# Designing a minibinder for gamma-interferon-inducible lysosomal thiol reductase-like protein

The target is gamma-interferon-inducible lysosomal thiol reductase-like protein from Obtectomera.

Target sequence: MVNFNFFQIFMLFCAGIHLSVGYVPQKHLLTVYYESKCPDSKKFVLEQLQPAIELLHRYVKLRLIPFGKSRSINYGDDGFECQHGPEECLGNIVQECALRHMRGHSDIQRVTYVVCEMASESGAHASLGCVKHAGLSVSDVEGCVLAGEGVALQLDSEYHTDKLKPKFIPTVTLDGVFNQDFQDAAMTDLIGTLCATLREAAPCARYYNNRAWEYIFYNST

Starting binder: MSELERAVRAAALELLRRRGITDVDDSEVESLSADDDTIRAFVLHASRKRAIRIRITREELRRQ

A model of the two together, with the target as the first chain:
Amino acid sequence: MVNFNFFQIFMLFCAGIHLSVGYVPQKHLLTVYYESKCPDSKKFVLEQLQPAIELLHRYVKLRLIPFGKSRSINYGDDGFECQHGPEECLGNIVQECALRHMRGHSDIQRVTYVVCEMASESGAHASLGCVKHAGLSVSDVEGCVLAGEGVALQLDSEYHTDKLKPKFIPTVTLDGVFNQDFQDAAMTDLIGTLCATLREAAPCARYYNNRAWEYIFYNST
Amino acid sequence: MSELERAVRAAALELLRRRGITDVDDSEVESLSADDDTIRAFVLHASRKRAIRIRITREELRRQ
Repeated sequence: MVNFNFFQIFMLFCAGIHLSVGYVPQKHLLTVYYESKCPDSKKFVLEQLQPAIELLHRYVKLRLIPFGKSRSINYGDDGFECQHGPEECLGNIVQECALRHMRGHSDIQRVTYVVCEMASESGAHASLGCVKHAGLSVSDVEGCVLAGEGVALQLDSEYHTDKLKPKFIPTVTLDGVFNQDFQDAAMTDLIGTLCATLREAAPCARYYNNRAWEYIFYNST
Repeated sequence: MSELERAVRAAALELLRRRGITDVDDSEVESLSADDDTIRAFVLHASRKRAIRIRITREELRRQ
């Protein structure tokens, strides 16, 4: 006995939708493990990550984890040790608190904020200028940083980073999976690396067509 | 530096000494906030590459 749901039939007919019912494209998850004062993290964020998210934000979801090779001491009660000094610890906490208040924002807005921080080291130098520029409540982010919430968020980031055990910072994963070939390619061509996986994404098709035309042009001369 | 900022720094460094962190000469105190009962700060300890959140009560501050 087959029963049709009148609501399902009504929604399809009244909405005028020709889409397949129940089909929703799934975004791949790109996770970036970085440090607020790491030169390699800065280079990657500015040169690779921002351009890739601007192009592919409709096909990729971004997760940003500012912790890297930092270490909590006594469950955070005695602070954190950070690879590039204590200012890196503060920068990591500031970025973590800011990103916590950006869960309702777009990935373009999140990466734009992190670009500001990585370019200026604002949070690492105890400034909330990038927080203000991102349109966030400076008092809410400052409250998170100075209260126990900022420490708790960093302990969470430590847990996720320790599960990965990255040998290099920055490190990227796709859909929670670390792959060394993906990592090596992403460091110098993140768009091309993502597009090799996202072949059906419209921006990737135009990207390959343009590069194919350039290759033919150069090789025909 | 204000009188309040000096008192906050002295209290913060004393709290660290009580935790066994006695090499505080190159430490800085950052990101201050205060209410009627508490002041919150970070101590940035250069040689240990460590940042430590601390909470100072007004009573502890008065004793400094």

All structures and binding effects here are calculated, and only experiments could confirm them.

## The second strand and its neighbors

What do F42I, A46G and R50Q do? The binder's F42 rests on target L90, I93, V145 and L146, loop residue A46 grazes target P86, and third-strand R50 touches target I73 and F80 and salt-bridges E81.

Prediction: Computed binding drops sharply, with no reliable pose. Losing the aromatic ring from a hydrophobic patch may contribute.

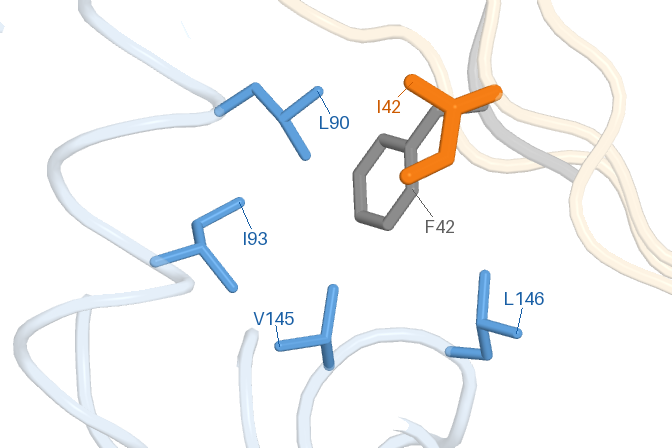
F42I is overlaid on the starting pose near target L90, I93, V145 and L146, with the old side chain gray, the new orange and target residues blue. In every panel, a dashed line is a polar contact in that particular model; only those that persist from model to model count as bonds in the text.

How do S33R, R40D and A46Q fare? First-strand S33 barely reaches target L146, R40 lies against it, and A46 brushes target P86.

Prediction: The variant ranks better and becomes the incumbent. R33 reaches target E142 and L146, D40 still meets L146, and Q46 presses on P86 and hydrogen-bonds to E87. These additions may outweigh the loss of R50's salt bridge.

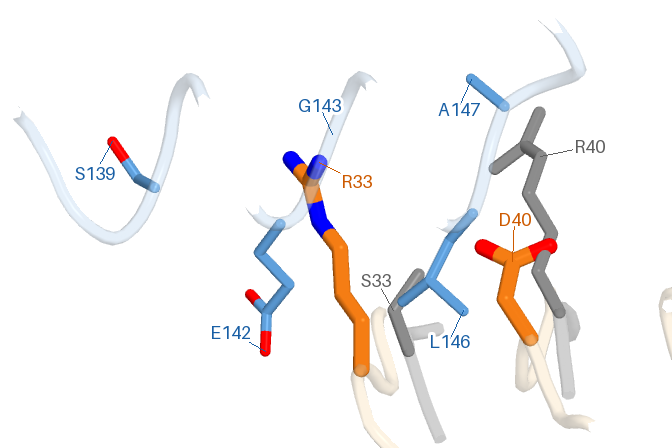
S33R and R40D are shown near target E142, G143 and L146.

What about H45M, Q46H and R53L? H45 skims target P86, Q46 contacts P86 and E87, and third-strand R53 covers target L146, A147, G148 and V151, hydrogen-bonding to the L146 backbone.

Prediction: Computed binding is essentially unchanged, so the incumbent stays. H46 keeps only target P86 and L53 only L146, suggesting that neither lost hydrogen bond is indispensable.

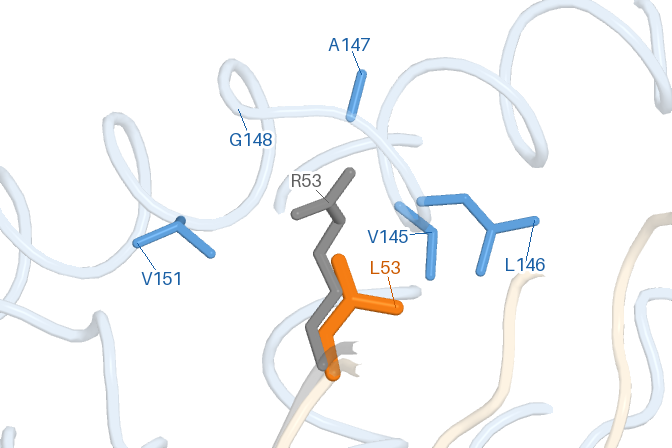
R53L is shown beside target L146, A147, G148 and V151.

## The outer strands

What follows from R33W, D40G and K49Y? R33 touches target E142 and L146, D40 touches L146, and third-strand K49 lies against target G85 while pairing backbones with C82.

Prediction: The calculation strongly disfavors this variant and finds no convincing pose. Bulky rings may fit poorly, or glycine may loosen the second strand.

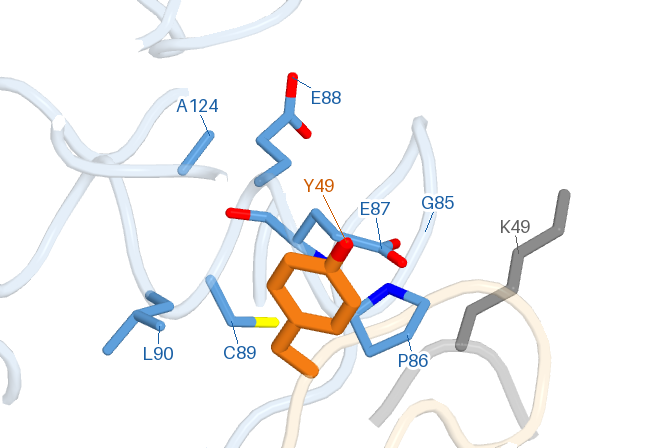
K49Y is overlaid on the incumbent's pose near target G85, P86 and E87.

How do L32H, R33N and Q46N compare? First-strand L32 sits against target A126 and L146, R33 against E142 and L146, and Q46 against P86 and E87.

Prediction: This is a much poorer predicted binder. H32 hydrogen-bonds to target E142, but N33 has no stable contact and N46 scarcely meets P86. The asparagines may be too short.

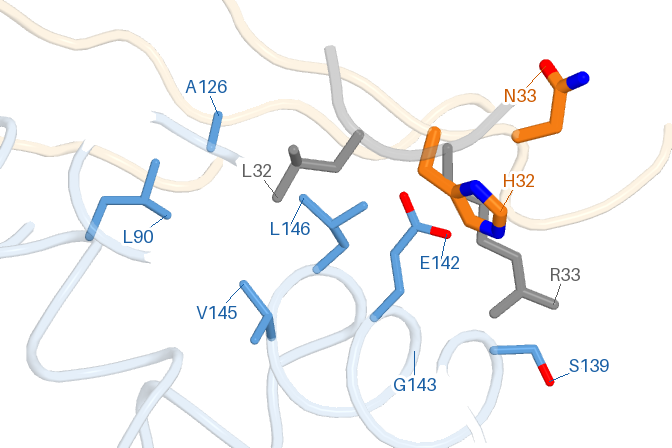
L32H and R33N are shown near target A126, E142 and L146.

What happens with E30L, A51Y and R53A? First-strand E30 touches target A126. Third-strand A51 pairs backbones with target F80 and faces P86 and C89, while R53 covers the area around L146.

Prediction: The mutations are expected to hurt. Y51 reaches target L90 and I93, but F42 loses I93, L30 barely meets A126, and A53 makes no lasting contact. Tyrosine may compete with F42 for space.

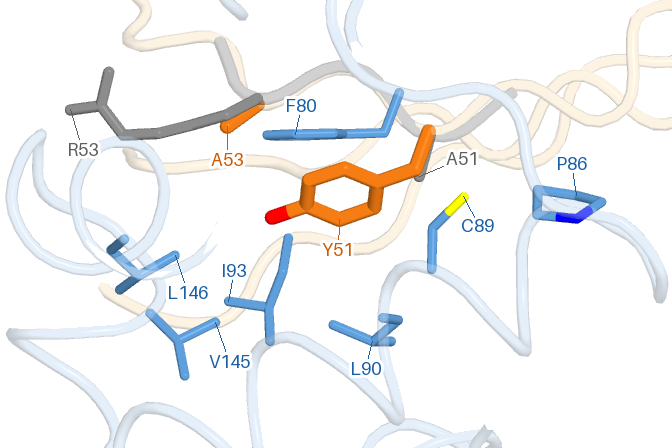
A51Y and R53A are shown near target C89, L90, I93 and L146.

And L32M, R33S and Q46A? L32 contacts target A126 and L146, R33 contacts E142 and L146, and Q46 contacts P86 and E87.

Prediction: Computed binding goes down. M32 trades target A126 for E142, while S33 and A46 only graze the surface. Shortening positions 33 and 46 together again seems costly.

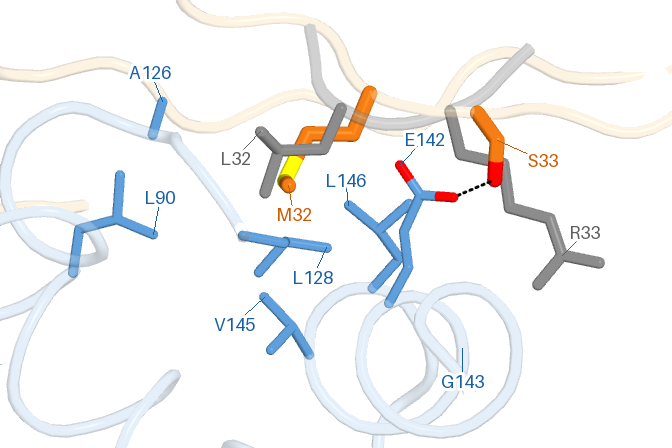
L32M and R33S are shown near target A126, E142 and L146.

## The strand alongside target F80 and C82

What do E30L, H45L and A51R bring? E30 meets target A126, H45 brushes P86, and A51 tucks against P86 and C89.

Prediction: The variant ranks far worse, without a dependable pose. A long, charged arginine probably suits the tight space at 51 poorly.

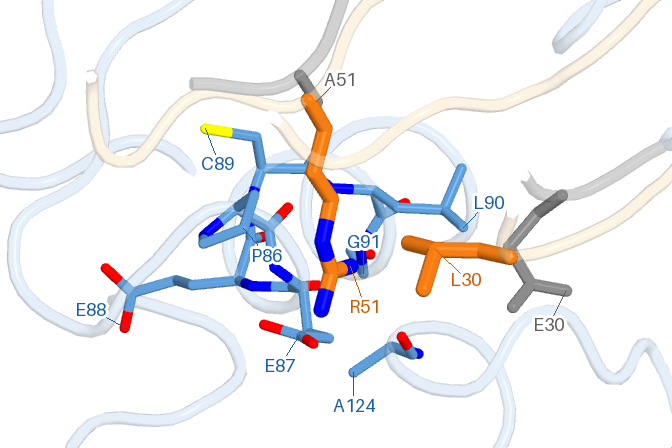
A51R and E30L are overlaid on the incumbent's pose near target P86, C89 and L90.

What is the effect of R50E, R53W and R55F? R50 rests on target I73 and F80, R53 covers L146 and its neighbors, and third-strand R55 skims L146 and A147.

Prediction: A large loss in binding is expected, and no credible pose emerges. Replacing these arginines removes positive charge near acidic target D78 and E81, and adds bulk near L146. Either could matter.

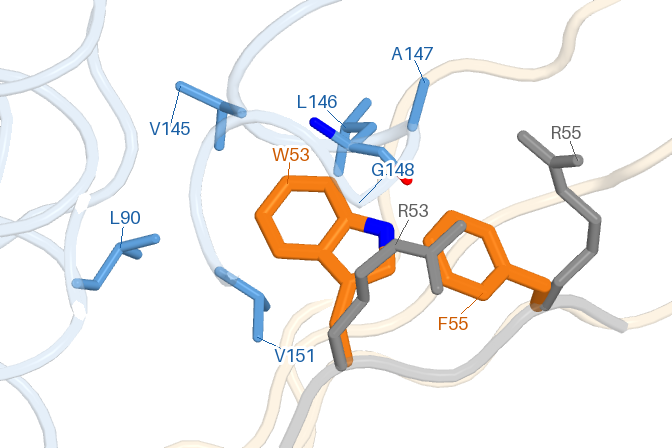
R53W and R55F are overlaid on the incumbent's pose near target L146, A147 and G148.

Where do L32M, R50Q and A51G lead? L32 touches target A126 and L146, R50 touches I73 and F80, and A51 touches P86 and C89.

Prediction: The calculation favors this variant, which becomes the incumbent. Q50 hydrogen-bonds to the backbone of target D78, and G51 keeps the F80 pairing. M32 barely touches the target and R33 leaves E142 and L146, but I21 gains D78 and F42 gains C89 while losing V145. Glycine may make room for F42. L32M and R50Q each appeared in a poorer variant earlier, so context seems to matter.

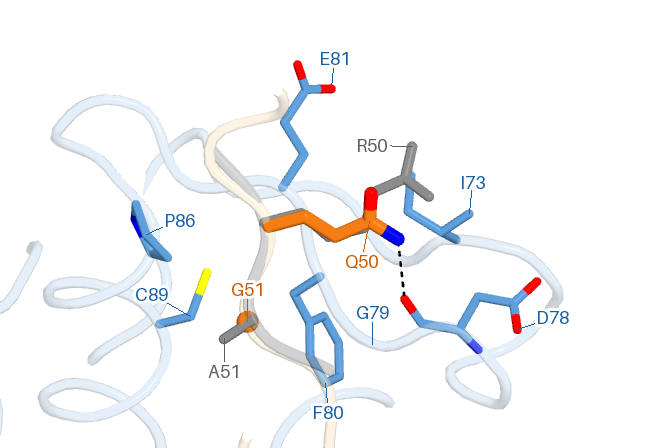
R50Q and A51G are shown near target D78, F80 and C89.

## The rim and the core

What do E30V and H45I change? E30 lies against target A126, and H45 only brushes P86.

Prediction: This better predicted binder takes over as the incumbent. The new residues make much the same contacts, which leaves the gain unexplained. Both are beta-branched and may steady their strands.

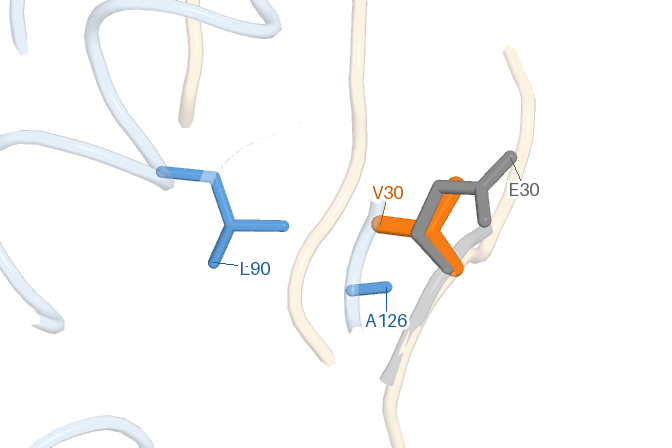
E30V is shown near target L90 and A126.

How about L15Q, R17A and F42V? Helix residues L15 and R17 have no regular target contact, whereas F42 rests on target C89, L90 and I93.

Prediction: Computed binding falls steeply, with no trustworthy pose. Like isoleucine earlier, valine may fill F42's site poorly, although the helix mutations could also disturb the fold.

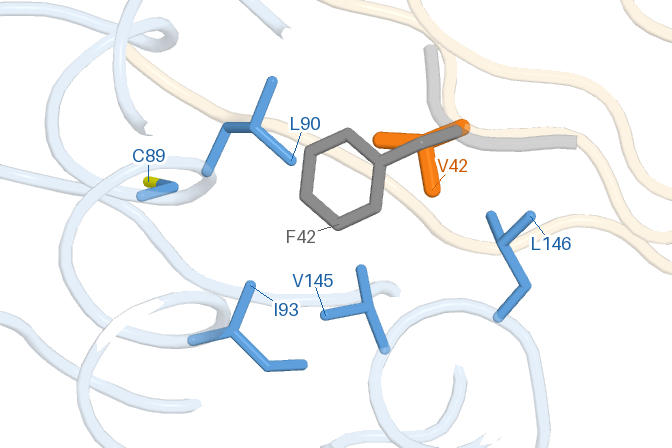
F42V is overlaid on the incumbent's pose near target C89, L90 and I93.

What results from L15R, V30E and G51A? L15 makes no persistent target contact, V30 touches target A126, and G51 pairs backbones with F80.

Prediction: The variant ranks worse. R15 stays clear of the target and E30 keeps A126. A51 regains target P86 and C89, but R33 loses a hydrogen bond to the S139 backbone, Q50 loses I73 and I52 loses G79. The added methyl may shift the third strand, though it is not tested alone.

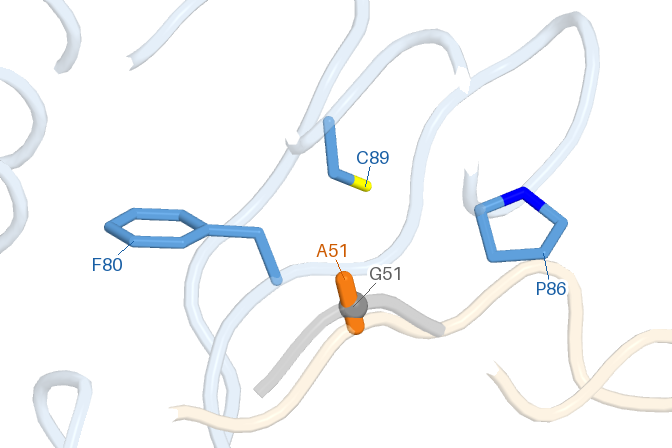
G51A is shown beside target F80, P86 and C89.

Do D35T and D36P matter? Both aspartates sit in a binder loop without sustained target contact.

Prediction: The variant ranks about level, and the incumbent remains. Neither new residue engages the target, which probably explains the tolerance.

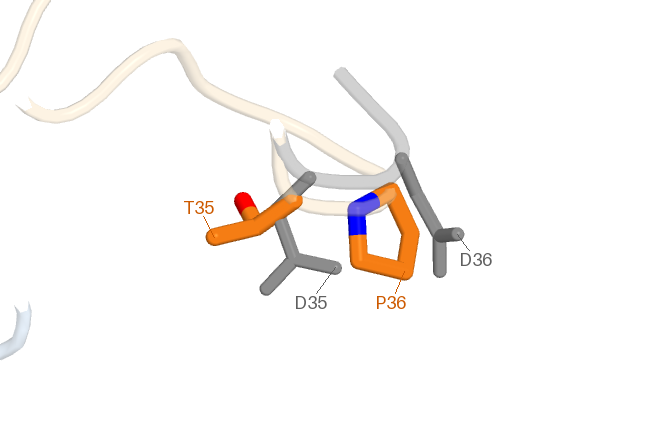
D35T and D36P are shown with no target residue close enough to draw.

What comes of S31I, R33H and I52Y? First-strand S31 grazes target E142 and L146, R33 touches G143 and hydrogen-bonds to the S139 backbone, and third-strand I52 lies over D78 and G79.

Prediction: These mutations are expected to hurt badly. I31 has no stable contact, H33 loses its hold on target S139, and Y52 keeps only D78. Binder E28 also approaches target E87, so repulsion may compound the lost contacts.

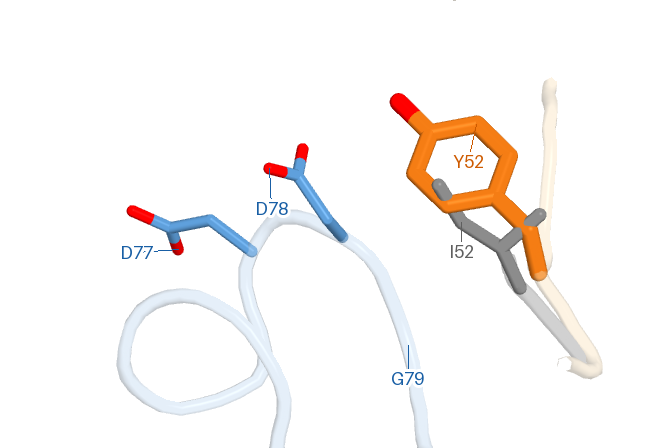
I52Y is shown near target D77, D78 and G79.

## What the target wants

The best design carries E30V, L32M, S33R, R40D, H45I, A46Q, R50Q and A51G. It ranks far better than the start and has a confidently modeled interface.

Final binder: MSELERAVRAAALELLRRRGITDVDDSEVVSMRADDDTIDAFVLIQSRKQGIRIRITREELRRQ

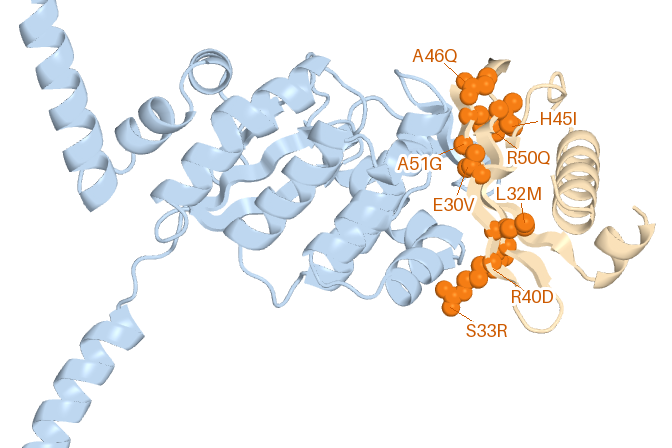
The final complex shows the target in pale blue, the binder in pale orange and the mutated side chains as orange spheres.

The predictions favor a binder strand that pairs with target F80 and C82 through positions 51 and 49, with glycine at 51 and the aromatic F42 on target C89, L90 and I93. Around this core, L44 and Q46 cover target P86 and E87, while R19, I21, Q50 and I52 gather at target D78, where R19 forms a salt bridge.

The calculations also favor arginine's reach at 33, arginine or leucine at 53 against target L146, and the beta-branched pair V30 and I45. They disfavor variants that shrink F42, enlarge position 51, or shorten 33 and 46 together. Because the mutations are tested in groups, these preferences for individual positions remain inferences.